# A nanobody against a DUF1428 protein

A phenylalanine on a target helix sat at the heart of this site, touched by both CDR1 and CDR3 of the starting nanobody. The target was a DUF1428 domain-containing protein from Marinovum sp., possibly just one domain of it. Every structure and binding outcome here came from prediction, with nothing measured.

Target sequence: MYIEGLVIPVKKDRLEDYRIWAERLAQVFLDHGATRVVESVGHGLEQGKLTSFPRAVMLEDDEVAVFSWMEFPDKETRDTGMTAAFEDPRMGNTDDMPMDGKRIIFGGFETLVDRS

Starting nanobody: EVQLVESGGGLVEAGGSLRLSCVASGLTLGRFSIAWFRQVPGQEREFVSHISLLSGDSYYADSVKGRFTISRDNAKNAMYLQMNELKPDDTAVYYCAATDPFPNNIEDPSEYLFWGQGTQVTVSS

The two are predicted to dock like this:
Amino acid sequence: MYIEGLVIPVKKDRLEDYRIWAERLAQVFLDHGATRVVESVGHGLEQGKLTSFPRAVMLEDDEVAVFSWMEFPDKETRDTGMTAAFEDPRMGNTDDMPMDGKRIIFGGFETLVDRS
Amino acid sequence: EVQLVESGGGLVEAGGSLRLSCVASGLTLGRFSIAWFRQVPGQEREFVSHISLLSGDSYYADSVKGRFTISRDNAKNAMYLQMNELKPDDTAVYYCAATDPFPNNIEDPSEYLFWGQGTQVTVSS
């Protein structure tokens, strides 16, 4: 299993716009090979002294951190699926994104432990 | 069918300028991360420049920073590399490349899924 993980700073007053946008994008990824998409809003996240979720994205006082991930069967499916998803008309344009793309962090992760 | 086609290469004297173009078909460049790489025979492909779709930021290899400018024209489905103050060390085959907006490492050629066939740039002393 391969995971694409993200932390996204979202303005509190744009959170409903984000939810609507994320719901649409989640379906696009699921149609193109993702097996699960999860979008989660931070709950009382600690600032920490050295590192934290808020620090990782330079979170501002009027923002929340969204912890998001997509699951794929493997990296090949992730690569093929991401290409197809970004050609999908439902993806929209970057001008329509309800957040600042400059502070998003993301990466691919191979599953180390998977228990249910 | 995805095709990336470079043009604008050629012979130029040191200190001169060239503008490379890359036109895409079968792929909407405005929805992808785009880059230029270059290759000298017998060497690996070397990162030149990248535009991040998500941030809109442009990135440059240290060896070209301040001299080269990457740009994109979504209406023409094209990307460009303006190369100024060219040096003999810039002599190479230049490739345009594209991948999804979430590359793990923008400087790694293996992260890019689509490639052009290349255009030769030769800088004479």

Numbering ran sequentially along each chain, without an antibody scheme. That phenylalanine was target Phe86, neighboured by Met82, Thr83 and Glu87. Swaps were always in the nanobody, and each variant was compared with the incumbent, the best design so far.

## Phe32 to Asp, Leu54 to Tyr

This pair was predicted to weaken binding greatly, and the variant could not be placed reliably. In CDR1, Phe32 had rested against target Thr83, Phe86 and Glu87; in CDR2, Leu54 had met target Met97 and Phe106. Aspartate plausibly suited neither an aromatic nor an acidic neighbour, though the bulkier tyrosine may also have mattered.

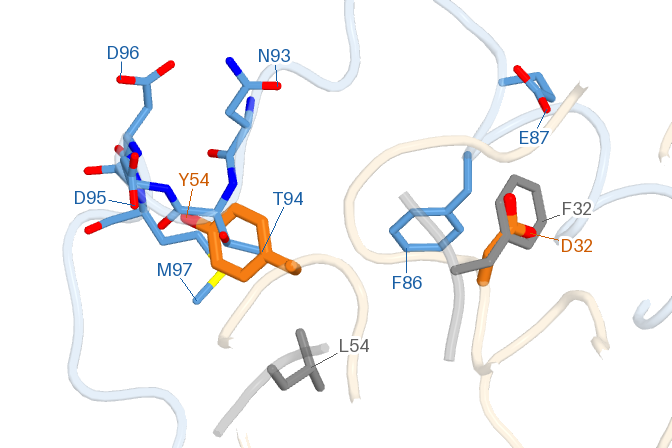
Leu54 to Tyr and Phe32 to Asp, overlaid on the incumbent's pose near target Phe86, Glu87 and Met97, with old side chains gray, new ones orange and target residues blue. Dashes in these pictures mark polar contacts in a single prediction; the text goes by what most predictions agree on, which may be fewer bonds.

## Leu53 to Trp, Pro103 to Val

Computed binding went up, making this the incumbent. In CDR2, Leu53 had reached only target Thr94, whereas tryptophan also covered Phe86, Asn93 and Met97. Val103, like the proline, merely grazed target Phe106. The broad indole probably outweighed the loss of CDR3 hydrogen bonds to target Arg78 and Gly108, although neither swap was tested alone.

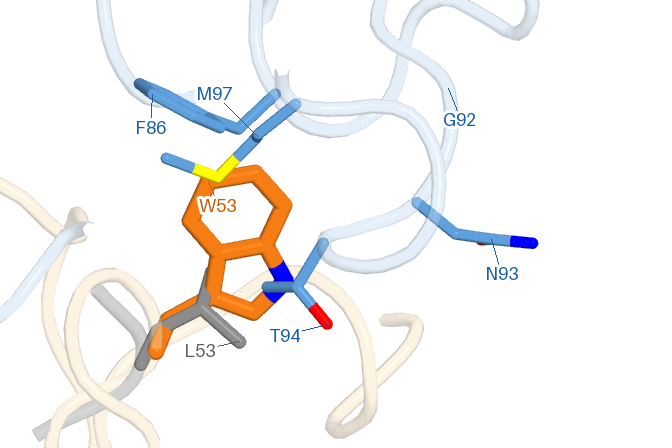
Leu53 to Trp beside target Phe86, Asn93, Thr94 and Met97.

## Arg31 to Lys, Phe32 to Trp, Trp53 to Val

The calculation strongly disfavored these swaps. Lys31 lost the arginine's close contact with target Phe86 and its hydrogen bond to the Asp88 backbone. Trp32 kept target Thr83 and Phe86 and hydrogen-bonded to Glu87, but little Val53 only brushed Thr94. Giving up the indole's coverage at 53 was a likely cost.

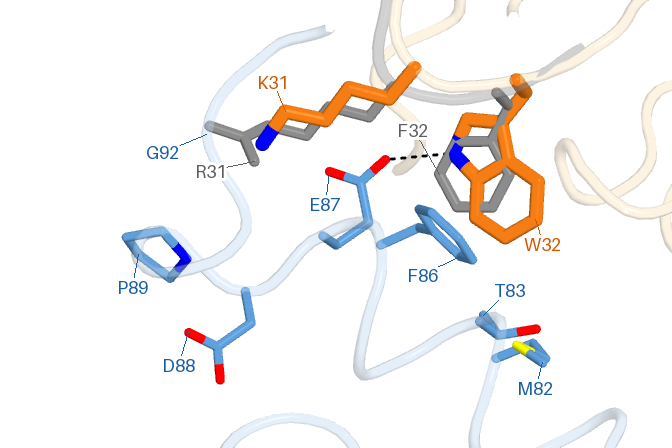
Arg31 to Lys and Phe32 to Trp near target Thr83, Phe86, Glu87 and Asp88.

## Arg31 to Asn, Leu54 to Ile, Phe102 to Pro

A steep drop in affinity was expected, and no dependable complex emerged. CDR3's Phe102 had lain against target Glu4, Leu6, Met70, Met82, Phe86 and Phe106, a mostly hydrophobic patch between strands and helix. Proline probably could not fill it, though the changes at 31 and 54 also altered contact residues.

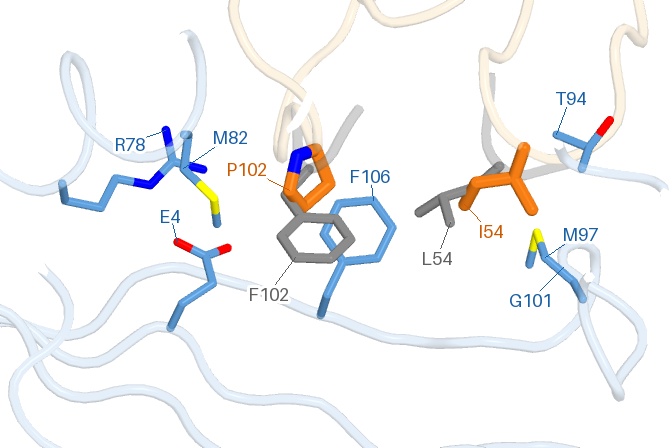
Phe102 to Pro and Leu54 to Ile, overlaid on the incumbent's pose near target Met82, Met97 and Phe106.

## Leu27 to Phe, Phe32 to Tyr, Phe102 to Leu

Together these were predicted to diminish binding sharply. Phe27 stayed peripheral. Tyr32 hydrogen-bonded to target Glu87 but left Phe86, and nanobody Thr28 lost its side-chain bond to Glu87, suggesting that the new hydroxyl disturbed CDR1. Leu102 covered less than phenylalanine had, while its backbone bonded to target Arg78.

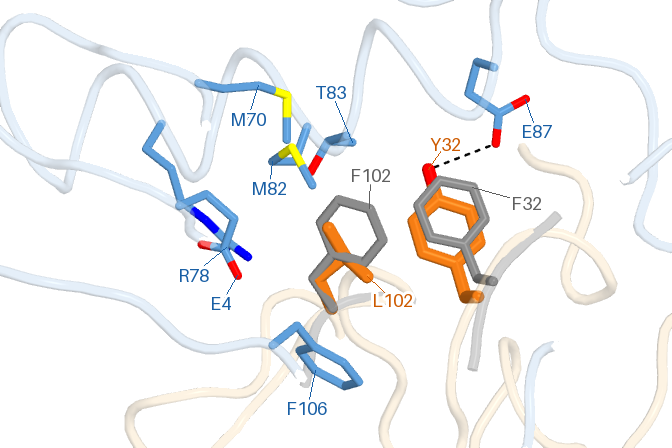
Phe102 to Leu and Phe32 to Tyr among target Arg78, Met82, Glu87 and Phe106.

## Ser55 to Asp, Ser58 to Thr, Phe102 to Leu

This combination was expected to enhance affinity and became the incumbent. Asp55 stayed against target Lys102, plausibly adding charge attraction, while position 58 remained off the interface. Leu102 again kept target Glu4, Met82 and Phe106 and gained the backbone bond to Arg78. Leucine was therefore acceptable here, hinting that the previous variant had suffered from its CDR1 swaps.

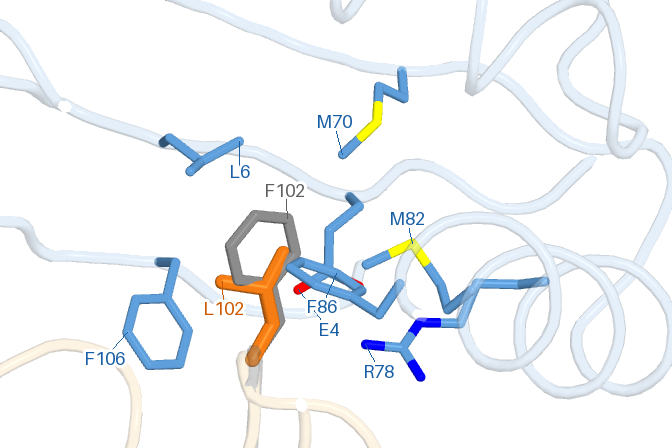
Phe102 to Leu near target Glu4, Arg78, Met82 and Phe106.

## Thr28 to Ser, Phe32 to Leu, Phe114 to Gln

Computed binding fell a long way. Ser28 retained only the backbone hydrogen bond to target Glu87. Leu32 lost target Thr83 and Phe86, and Gln114 in CDR3 also let go of Thr83. Removing both rings apparently left this helix face poorly covered.

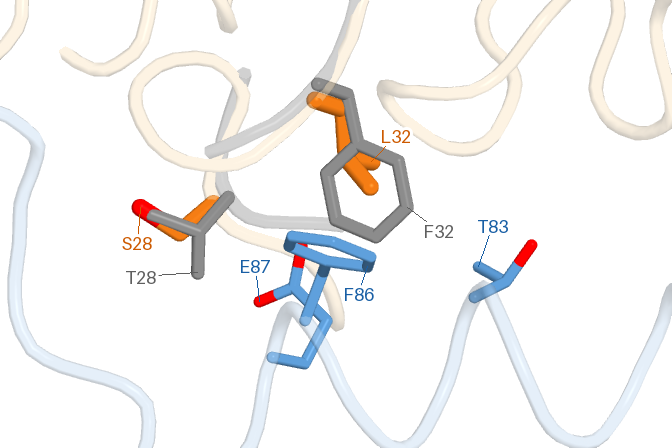
Phe32 to Leu and Thr28 to Ser beside target Thr83, Phe86 and Glu87.

## Leu27 to Gly, Arg31 to Met, Phe32 to Pro

These CDR1 swaps were heavily disfavored by the calculation. Met31 touched target Phe86 and Met91 but could not reproduce arginine's hydrogen bonds to the target backbone. Pro32 kept only Phe86, Gly27 lost touch, and nanobody Thr28 no longer bonded to target Glu87. Glycine and proline may have reshaped the loop.

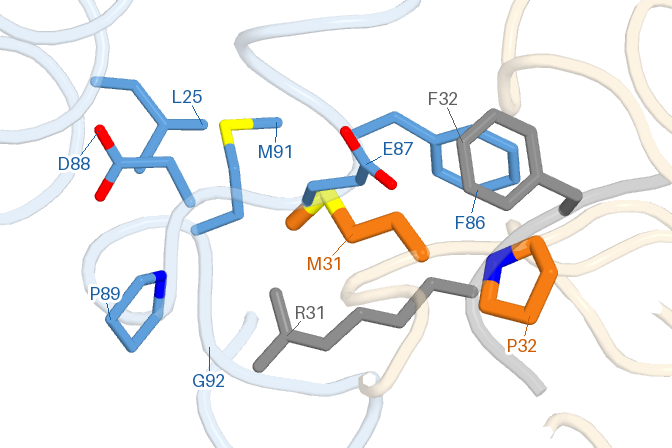
Arg31 to Met and Phe32 to Pro near target Phe86, Glu87 and Met91.

## Arg31 to Lys, Asp100 to Thr

The pair was expected to reduce affinity substantially. Lys31 lost arginine's bonds to the backbone of target Phe86, Asp88 and Gly92. In CDR3, Thr100 removed a like-charge approach to target Asp79 but sacrificed the salt bridge with Arg78. Nanobody Phe32 also slipped off target Phe86, so the losses seemingly outweighed the relief.

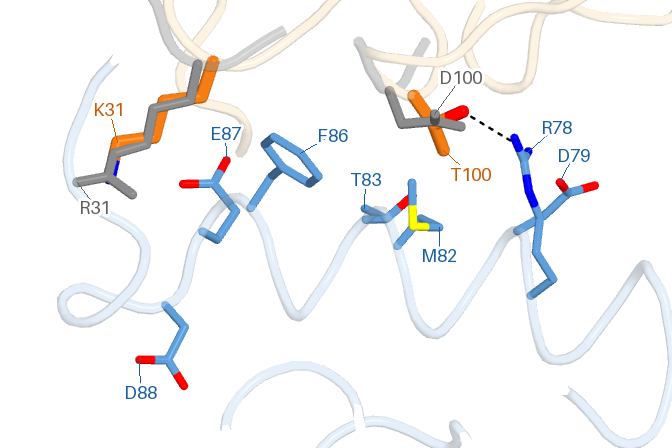
Arg31 to Lys and Asp100 to Thr along target Arg78, Asp79, Phe86 and Asp88.

## Asp100 to Thr, Asp108 to Lys

Here too, binding was predicted to weaken markedly. Thr100 kept target Met82, but nothing replaced the salt bridge to Arg78, a plausible cost. Position 108 made no lasting contact with either side chain, so any effect of its charge reversal was presumably indirect.

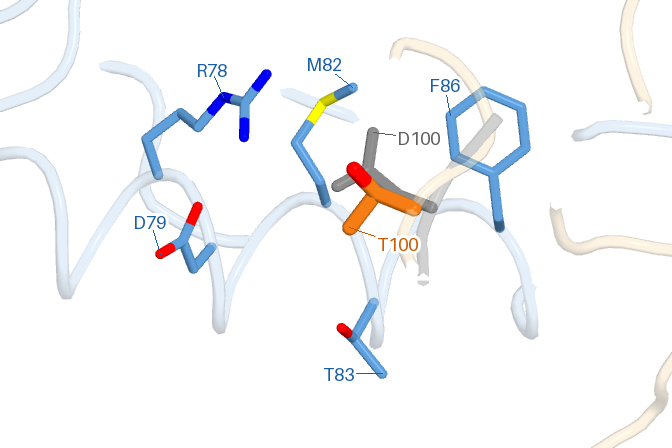
Asp100 to Thr near target Arg78, Asp79 and Met82.

## Arg31 to Lys, Ser33 to Asn, Asp100 to Thr

This trio was predicted to boost binding and took over as incumbent. Lys31 again only skimmed the target, but Thr100 now hydrogen-bonded to target Arg78 and nestled against Met82 and Thr83. Nanobody Leu54 left target Phe106 for Met97, Lys102 and a backbone bond to Thr94.

Only Asn33 separated this variant from the disfavored Lys31 and Thr100 pair, so it made the difference in that background. Having no steady target contact itself, it may have acted by repositioning the loops.

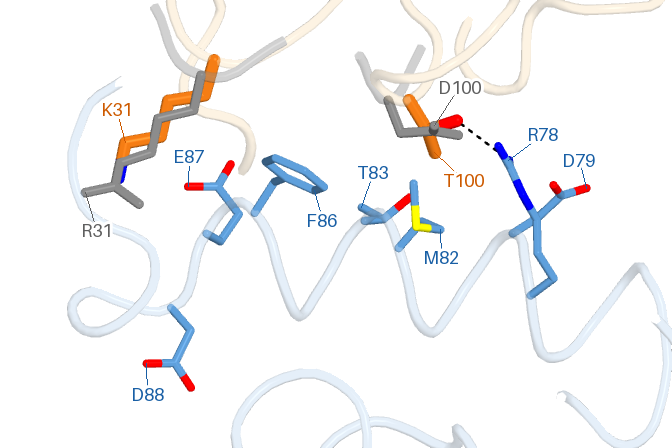
Asp100 to Thr and Arg31 to Lys beside target Arg78, Met82, Thr83 and Phe86.

## Lys31 to Leu, Thr100 to Gln, Pro101 to Glu

Computed binding plunged, leaving no trustworthy model of the complex. Lys31 had contributed little contact, but Thr100 had bonded to target Arg78 and Pro101 had leaned on Phe86. Longer, flexible polar side chains probably fitted poorly against the helix.

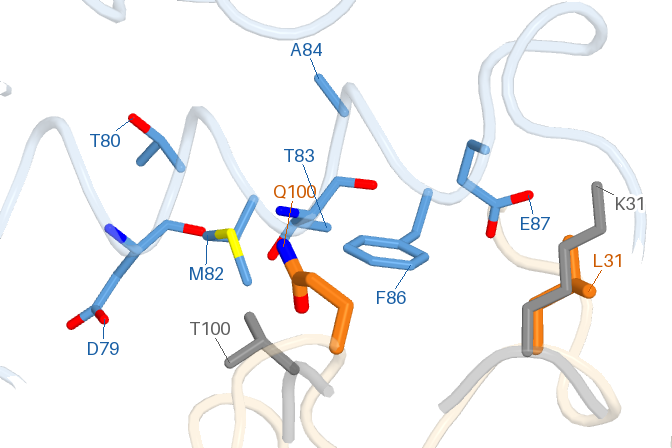
Thr100 to Gln and Lys31 to Leu, overlaid on the incumbent's pose near target Met82, Thr83 and Phe86.

## Trp53 to Asp, Thr100 to Val

A large loss of affinity was expected. Asp53 abandoned target Phe86 and Thr94, and neighbouring Leu54 lost its hold on target Thr94, Met97 and Gly101. Val100 preserved threonine's packing but lacked a hydroxyl for target Arg78. Either change could have contributed.

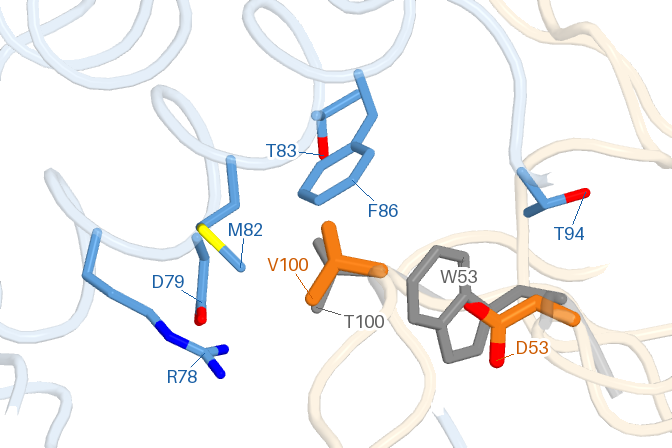
Thr100 to Val and Trp53 to Asp near target Arg78, Phe86 and Thr94.

## Phe32 to Leu, Leu113 to Arg

The calculation strongly disfavored this pair and found no convincing binding arrangement. Leu113 in CDR3 had touched target Asp79, where arginine might have offered a salt bridge. Any such benefit was insufficient, perhaps because Phe32's ring was again missing from target Thr83 and Phe86.

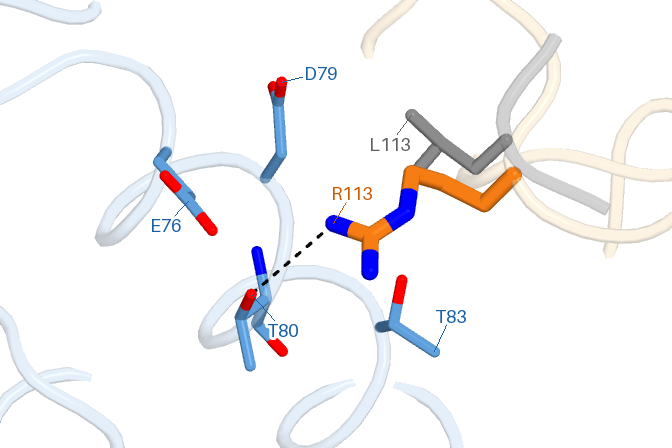
Leu113 to Arg beside target Glu76, Asp79 and Thr83.

## Trp53 to Leu, Leu102 to Phe, Val103 to Pro

These reversions were predicted to diminish binding severely, and the binding mode became uncertain. Trp53 had covered target Phe86 and Thr94, Leu102 had occupied the patch by Leu6, Met82 and Phe106, and Val103 had been marginal. The restored residues had all been accommodated at the start, suggesting that the later swaps depended on one or more of their replacements.

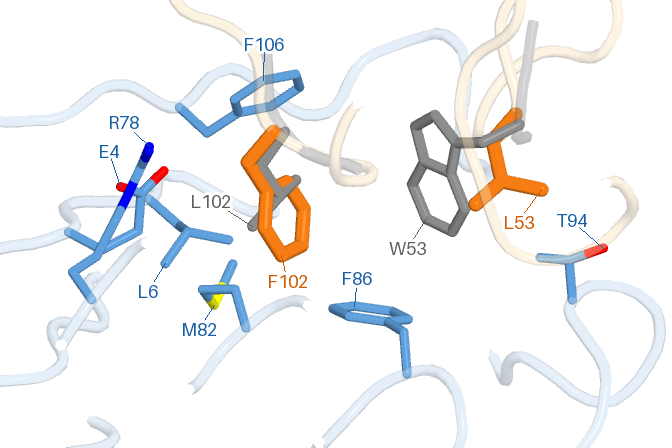
Leu102 to Phe and Trp53 to Leu among target Leu6, Met82, Phe86, Thr94 and Phe106.

## The final design

The best design was the variant that introduced Asn33. It carried Lys31, Asn33, Trp53, Asp55, Thr58, Thr100, Leu102 and Val103. Its interface was confidently modelled, and its predicted binding was far stronger than the starting nanobody's.

Final sequence: EVQLVESGGGLVEAGGSLRLSCVASGLTLGKFNIAWFRQVPGQEREFVSHISWLDGDTYYADSVKGRFTISRDNAKNAMYLQMNELKPDDTAVYYCAATTPLVNNIEDPSEYLFWGQGTQVTVSS

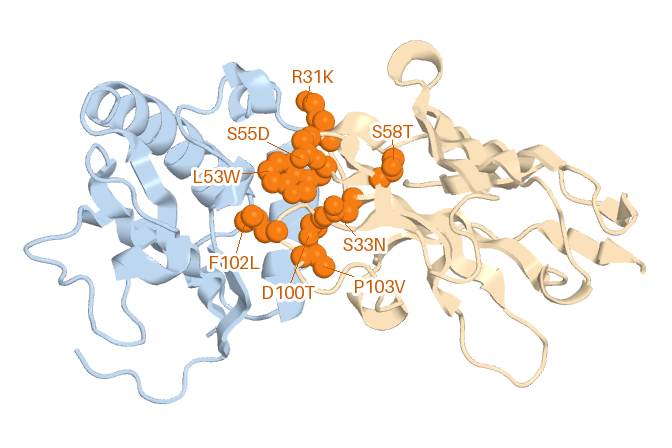
The final complex, with the target pale blue, the nanobody pale orange and side chains that differ from the start as orange spheres.

## What this target wanted

The predictions favored hydrophobic cover around target Phe86, supplied by nanobody Phe32, Trp53 and Pro101, with Phe114 against nearby Thr83. They favored a hydrophobic side chain at nanobody position 102, finally leucine, facing target Leu6, Met82 and Phe106, and Leu54 against target Met97.

Polar partners completed the modelled interface: nanobody Thr28 for target Glu87, Asp55 and Asp57 for target Lys102, and position 100 for target Arg78. Aspartate served at 100, while threonine was favored only alongside Asn33.

The predictions argued against replacing Phe32, shrinking Trp53, putting proline at 102 or leaving target Arg78 without a side-chain partner. Because swaps always came in groups, these were patterns across variants rather than proven effects of single residues.